Tuning a nanobody against a glyoxalase-like protein

An exposed beta strand flanked by charged and nonpolar side chains poses a mixed problem: a binder must satisfy backbone hydrogen bonds, cover greasy patches and accommodate charges all at once. The site studied here, on a glyoxalase-like domain-containing protein from Eubacteriales, was of this kind. All structures and effects came from computation, with no experimental measurement.

Target sequence: MRAGHLIYKVNNLKNAVEEWENKGFVVEYGKPKNPINALIYFSEGPYIELLESTGMPKFVKGVFKIAGKKEFVQRLDEWDLGSEGWLGFCIENDSEDLEYEISILKNYKRKGVYLKNGGRVDVHGRDLRCKVFFPNDLGLPFLMSYFNIDPKPKDFIHPNGISKVSEVVFSTNKESAYILNQLLNDSSVTVEISGEKGVVKEVLFCNSEINRKI

Starting nanobody: QVQLQESGGGLVQAGGSLRLSCTVSGRTLLIKEMGWFRQAAGKGREFVAAMRLRNDKTYHTDSVKGRFTISKDSAKNTMYLQMNSLKPEDTAVYYCAHRNLISDPNAQEYWDNWGQGTQVTVSS

The predicted pose of the binder on its target:
């Protein structure tokens, strides 16, 4: 698997889009009406999701809690109620499903919630479909299959000169780091053993000679 | 997958210098750090120095700080340990190692592969 996308929590989506556009990024709202997120795509590597809300209704979260999926609900609550900043990390494959990766996680006694009908209709009218897996281990990123339609631009450089995310620094616990090391084949991801819970510590843009934080 | 080969060990007088090499081959793209360890006879393996490959940041154990310098030649896939002002206490088998996960350098369990070692002997 490789870095798929990063979740940046925002309190107000419209204000965040303006802020990131003022930094010279091209930002696309996630859908035409009442968007809860916005996307910053690159031609290569992970994209950034500016996330105001997960859009998950409270009663649906209640159903998952009753079904014994409390870690899934905890992850969504952290994204809905958390402070602004880097909040989530998704890793992706090139496949239509996550069956192989889920089988690896099973061997490590890791379970979770598998959502087979993930996706959205974007601002271009594309019906983007994927599958998403949320491990019950909050030390791990969540997993995504690739989209049925590639949303990434070709040969694109943002107005600020940034062409890609060059490095993601992800901190977690020992056991989750070992599992993640088995799943990842991506030189842009650095896993550190320095915490209990999975945290995006740092996102660098471009190569090592042009290191920028947001 | 990753193969490591040390070279450049030998016999040297106290106060002398020696340069160790570690040639790296195989699936090197995921390597985040390279390091040197040493093991004196009858003792455990100890950390000597490491380099983060992305930004060339280096770390040294206190006993070698200022005397040993870790460096690399990316074109040759080779890491070096320049050892100056050598002491009899530096006598050991020197091992190179690599890792994908960043952690405490003294936690040997987090280093993925090890070379076969090269003997350094410092005569008094």
């Amino acid at each position: 698997m490789r870095a798929g996308h990063l979740i940046y929590k925002v309190n107000n989506l419209k204000n965040a889009v303006e802020e990131w556009e003022n930094k010279g990024f091209v930002v696309e709202y996630g859908k035409p009406k009442n968007p809860i997120n916005a996307l910053i795509y690159f031609s290569e590597g992970p994209y950034i999701e500016l996330l105001e809300s997960t859009g998950m209704p409270k009663f649906v979260k209640g159903v998952f809690k009753i079904a014994g999926k409390k870690e899934f609900v905890q992850r969504l609550d952290e994204w809905d109620l958390g402070s602004e900043g880097w909040l989530g990390f998704c890793i992706e494959n090139d496949s239509e499903d996550l069956e192989y990766e889920i089988s690896i996680l099973k061997n490590y006694k890791r379970k979770g919630v598998y959502l087979k009908n993930g996706g959205r209709v974007d601002v271009h009218g594309r019906d983007l479909r994927c599958k998403v897996f949320f491990p019950n281990d909050l030390g791990l990123p969540f997993l995504m299959s690739y989209f049925n339609i590639d949303p990434k631009p070709k040969d694109f450089i943002h107005p600020n000169g940034i062409s890609k995310v060059s490095e993601v620094v992800f901190s977690t616990n020992k056991e989750s780091a070992y599992i993640l090391n088995q799943l990842l084949n991506d030189s842009s991801v650095t896993v550190e053993i320095s915490g209990e819970k999975g945290v995006v510590k740092e996102v660098l843009f471009c190569n090592s000679e042009i290191n920028r934080k947001i | 997958q990753v193969q490591l080969q040390e070279s450049g060990g030998g016999l040297v007088q106290a106060g002398g210098s020696l340069r160790l090499s570690c040639t790296v081959s195989g699936r090197t793209l995921l390597i985040k750090e390279m390091g040197w360890f040493r093991q004196a006879a009858g003792k455990g393996r100890e950390f000597v120095a490491a380099m983060r490959l992305r930004n060339d940041k280096t770390y040294h154990t206190d006993s070698v700080k200022g005397r040993f310098t870790i460096s690399k030649d990316s074109a040759k896939n080779t890491m070096y340990l320049q050892m100056n002002s050598l002491k009899p206490e530096d006598t050991a088998v020197y091992y190179c190692a690599h890792r994908n996960l960043i952690s405490d350098p003294n936690a040997q369990e987090y280093w993925d592969n090890w070379g076969q070692g090269t003997q350094v002997t410092v005569s008094s």

Numbering is sequential along each chain, not by an antibody scheme. In the starting model, the binder's CDR3 paired backbones with target V191 and I193 through I102. CDR1 lay along the target's N185–S187 loop, and CDR2 offered arginines to target E167. Each trial was compared with the baseline, the best design up to that point.

1. K32I with L101M ranked far worse than the start. Binder K32 had hydrogen-bonded to the backbone of target S187 and V189, while L101 nestled among target A177, Y178, N181, V191 and I193. Isoleucine cannot donate those bonds, but the variant could not be placed reliably, leaving the cause uncertain.

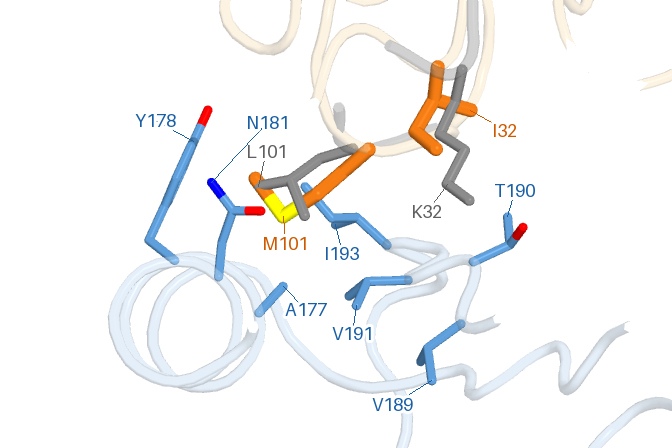
L101M and K32I near target Y178, V189 and V191, with old side chains gray, new ones orange and target residues blue. Throughout, dashed lines are the polar contacts of just the one model drawn; the discussion ignores those that don't recur across predictions.

2. L101Q with S103Y was predicted to be strongly deleterious, and no dependable binding geometry emerged. Glutamine brought a polar amide to a largely nonpolar contact, while tyrosine added bulk where serine had rested against target I193. Either could have disrupted CDR3.

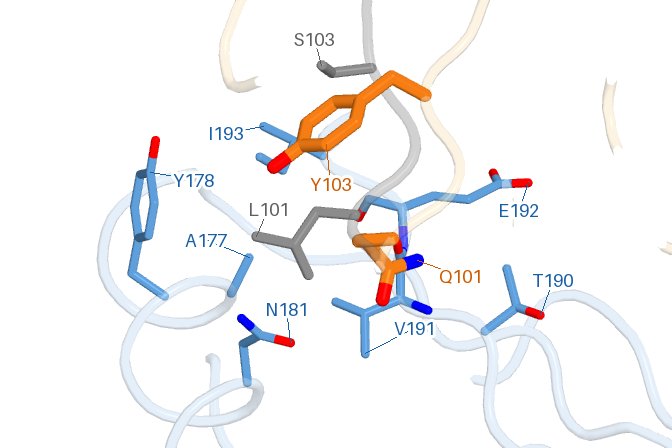
L101Q and S103Y, overlaid on the earlier pose, near target A177, V191 and I193.

3. R54Y with I102V was predicted to be neutral and was not kept. In CDR2, tyrosine traded a salt bridge to target E167 for packing across E167, V169 and T190, while V102 preserved the backbone pairing. The binder shifted, its K32 now pairing with target E167 and its R52 switching to E192, which may have compensated.

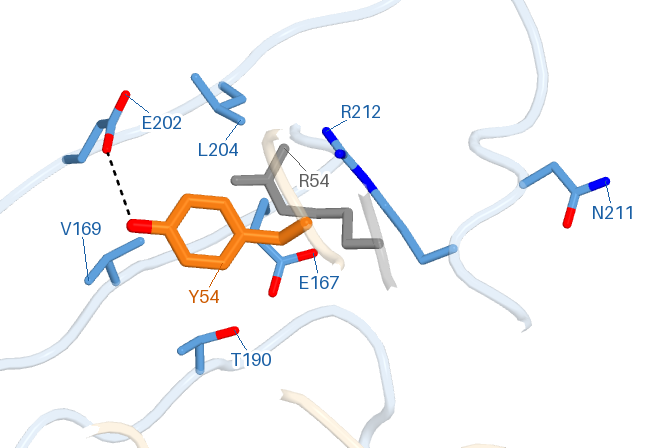
R54Y near target E167, V169 and T190.

4. L29N with R54N ranked about level with the baseline, which stood. Binder position 29 still only grazed the target loop. N54 replaced the salt bridge to target E167 with a hydrogen bond, suggesting that a neutral polar partner could serve in this setting.

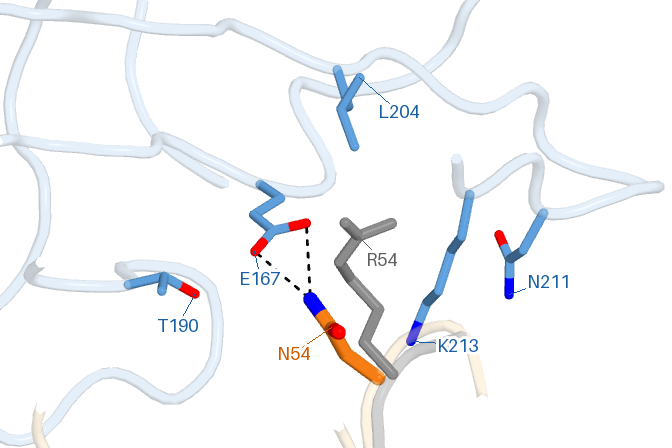
R54N near target E167, T190 and L204.

5. L29R was predicted to improve binding and entered the baseline. Leucine in this CDR1 position had scarcely reached target S187, whereas arginine hydrogen-bonded to both the side chain and backbone of N185. Binder L30 also gained contact with target S187. A long hydrogen-bond donor appeared to suit this polar loop.

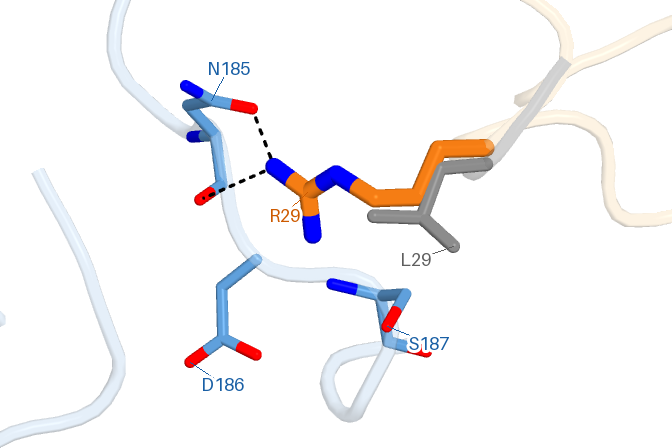
L29R beside target N185, D186 and S187.

6. L30D with I102M ranked far worse, yielding no trustworthy model of the complex. Binder L30 had covered target N185, D186 and S187, so aspartate there might have been repelled by D186. Methionine also altered the strand-pairing residue, and the effects could not be separated.

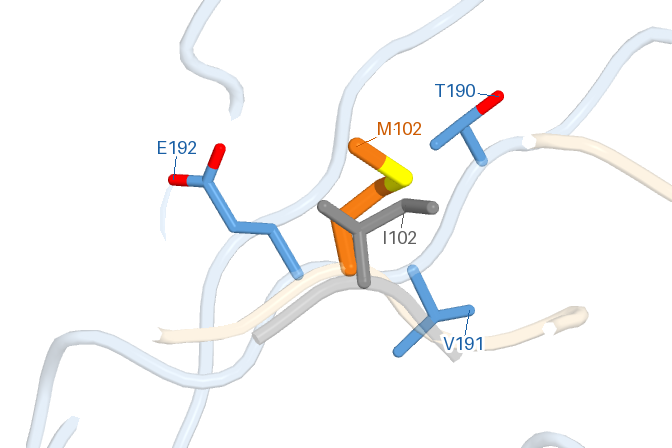
I102M beside target T190, V191 and E192.

7. R29L with L30V was predicted to weaken binding. Reverting position 29 removed the hydrogen bonds to target N185, and the shorter valine retained only S187 among its loop contacts. A new hydrogen bond from binder N100 to target N181 apparently did not make up the loss.

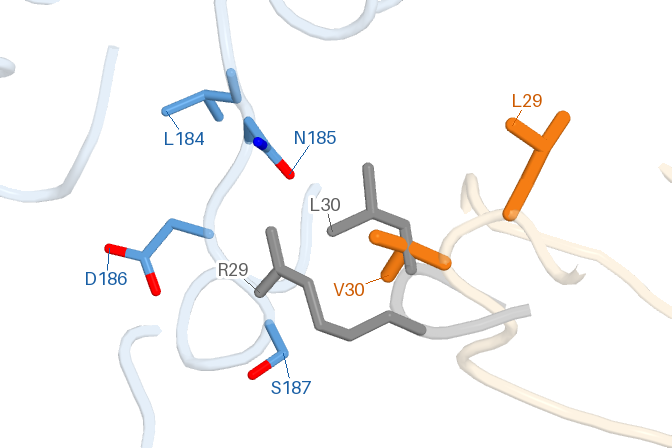
L30V and R29L beside target N185, D186 and S187.

8. L30F with N100S was predicted to be neutral, leaving the baseline unchanged. Phenylalanine covered the same loop residues as leucine, and binder position 100 stayed at the fringe of target N181 and V191. Elsewhere, binder R52 gained a salt bridge to target E192 and R54 met L204, while R29 lost its bond to the N185 backbone.

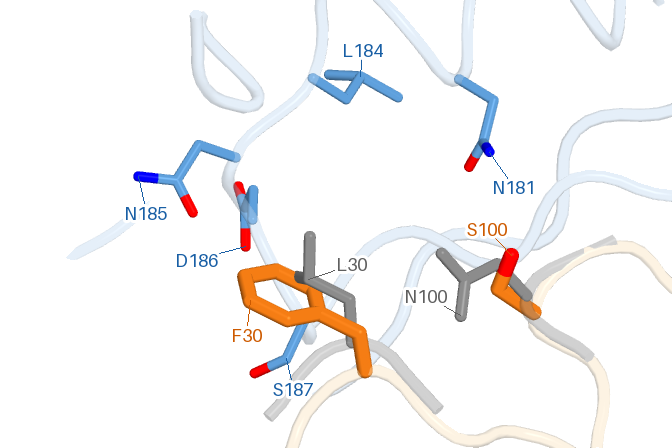
L30F and N100S near target N181, N185, D186 and S187.

9. P105L with Y110D ranked better, and both CDR3 edits were carried forward. Tyrosine had lain against target K174 and I193; aspartate instead formed a salt bridge with K174. L105 brushed those same residues, where proline had made no lasting contact. Binder R54 gained a salt bridge to target E202, N100 a backbone hydrogen bond to N181, and I102 contact with T190. In exchange, binder L101 left target A177 and N181, and R29 released the N185 backbone. Charge pairing was a plausible cause of the gain, although neither edit was tested alone.

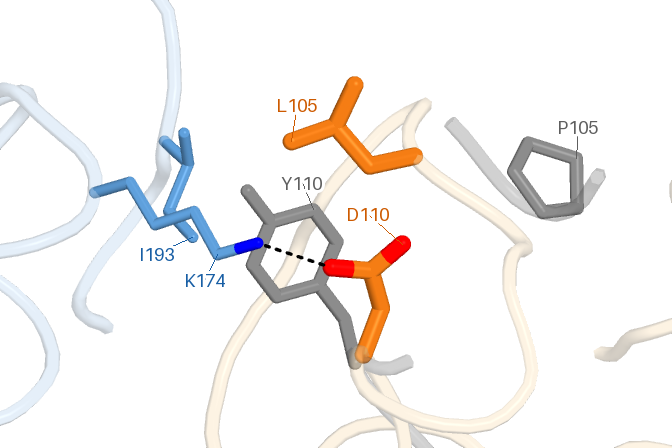
Y110D and P105L near target K174 and I193.

10. N55D with I102L was predicted to impair binding. Binder position 55, in CDR2, made no persistent contact either way, and L102 kept isoleucine's partners. Binder N100 lost its bond to target N181 while L101 regained A177, so the contacts gave no clear explanation.

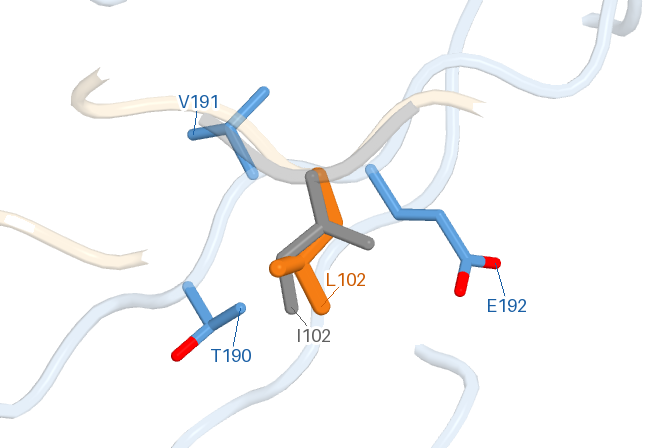
I102L beside target T190, V191 and E192.

11. L101W with S103V was predicted to be highly deleterious. Binder L101 had sat against target V191 and I193, with S103 also touching I193. Enlarging both may have crowded the strand, but the variant's placement was too uncertain to tell.

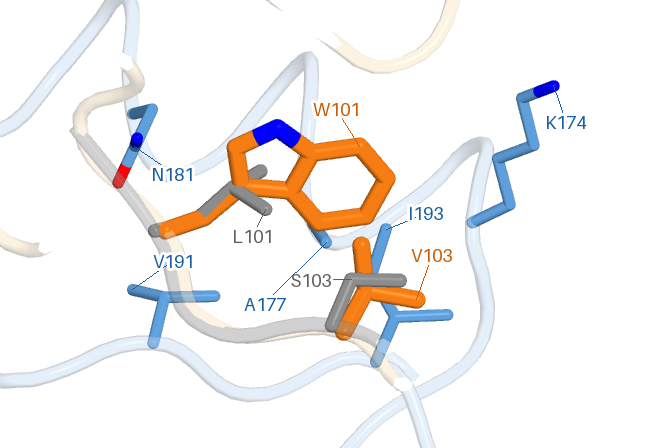
L101W and S103V, overlaid on the earlier pose, near target A177, V191 and I193.

12. R54T with E109W ranked far below the baseline. Threonine still touched target E167 but gave up the salt bridges to E167 and E202. In CDR3, tryptophan lost glutamate's pairing with target K174 and found no stable partner. Removing complementary charges from both loops probably accounted for the drop.

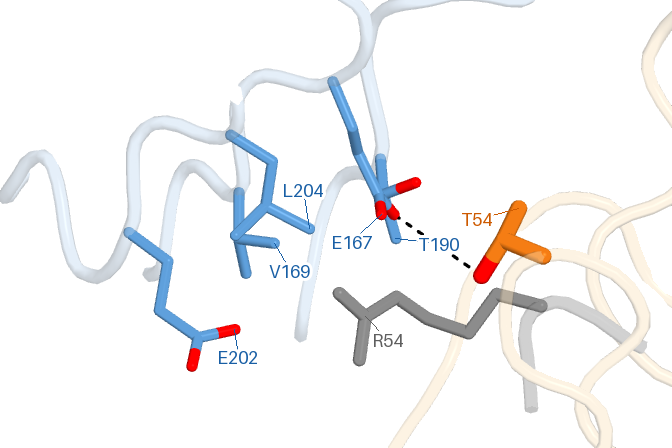
R54T near target E167 and E202.

13. R54H with L101W was predicted to weaken binding greatly. Histidine lay against target E167 and T190 without arginine's salt bridges. Tryptophan still reached target V191 and I193, but binder S103 exchanged packing on I193 for a hydrogen bond to its backbone, and L30 lost D186 and S187. Both lost charge and added bulk may have contributed.

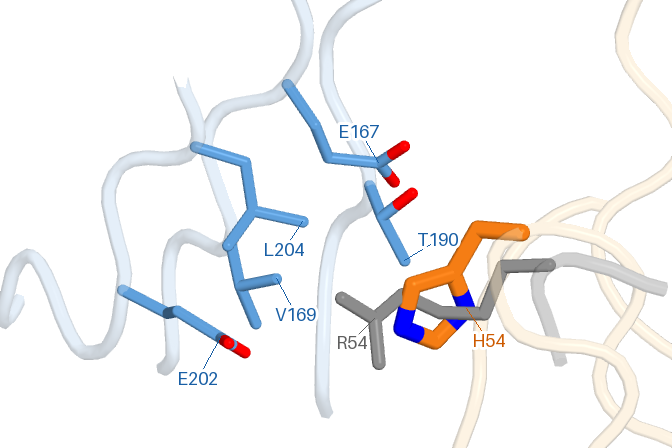
R54H near target E167, T190 and E202.

14. K32L with S103A ranked much worse. Leucine kept contact with target T190 but lost lysine's hydrogen bonds to the S187 and V189 backbone, whereas alanine still touched I193. Despite new hydrogen bonds elsewhere, the links from binder R54 to target E202 and from N100 to N181 also disappeared. Loss of the lysine seemed the likelier cause, though it was not isolated.

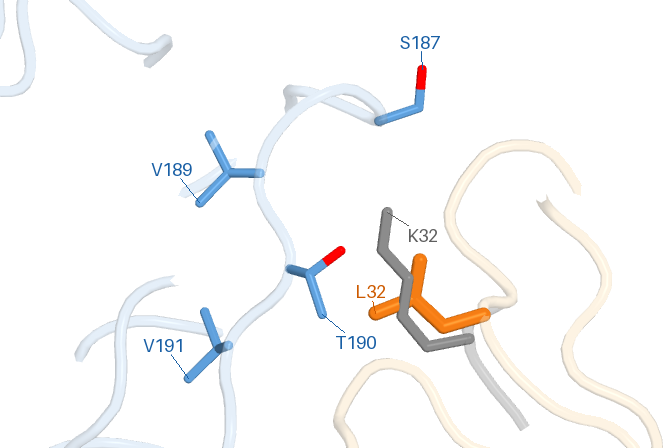
K32L near target S187, V189 and T190.

15. I102N was predicted to be deleterious. Asparagine maintained the backbone pairing with target V191 and I193 and the contact with E192, but no longer packed against T190. This single edit suggested that the nonpolar side chain mattered in addition to the backbone bonds.

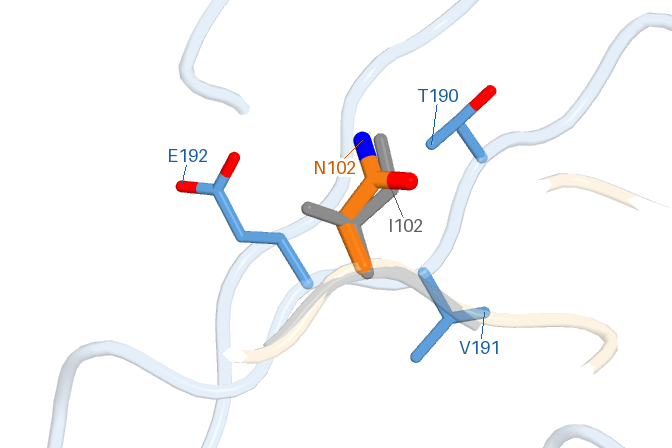
I102N beside target T190, V191 and E192.

The best design overall came from trial 9. It carried L29R, P105L and Y110D, ranked better than the start and had a confidently predicted interface.

Final nanobody: QVQLQESGGGLVQAGGSLRLSCTVSGRTRLIKEMGWFRQAAGKGREFVAAMRLRNDKTYHTDSVKGRFTISKDSAKNTMYLQMNSLKPEDTAVYYCAHRNLISDLNAQEDWDNWGQGTQVTVSS

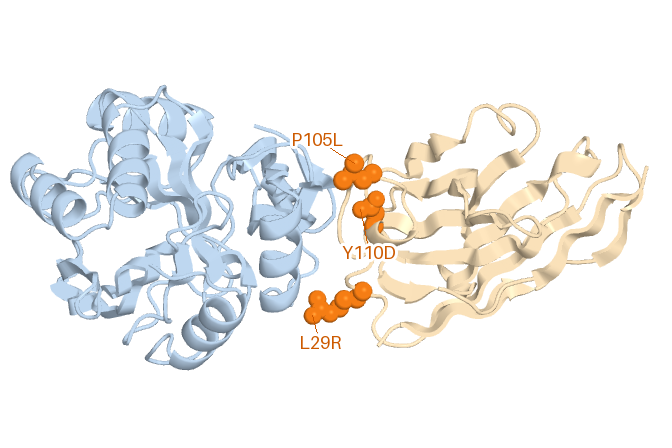
The final complex, with the target pale blue, the binder pale orange and side chains that differ from the start as orange spheres.

Against this target, the predictions favored a CDR3 backbone paired with the V191–I193 strand, supported by leucine at binder position 101, isoleucine or perhaps valine at 102, and a small serine at 103. Along the target's polar loop, they favored long hydrogen-bond donors at binder 29 and 32, with leucine or phenylalanine at 30. Complementary charges completed the interface: binder E109 and D110 faced target K174, and R54 faced E167 and E202, although tyrosine and asparagine at 54 appeared tolerable in the starting background.

The predictions disfavored asparagine at binder 102. On the less certain evidence of paired edits, they also argued against replacing L101, making 32 nonpolar, shortening or acidifying 30, and stripping the charges from 54 and 109 together.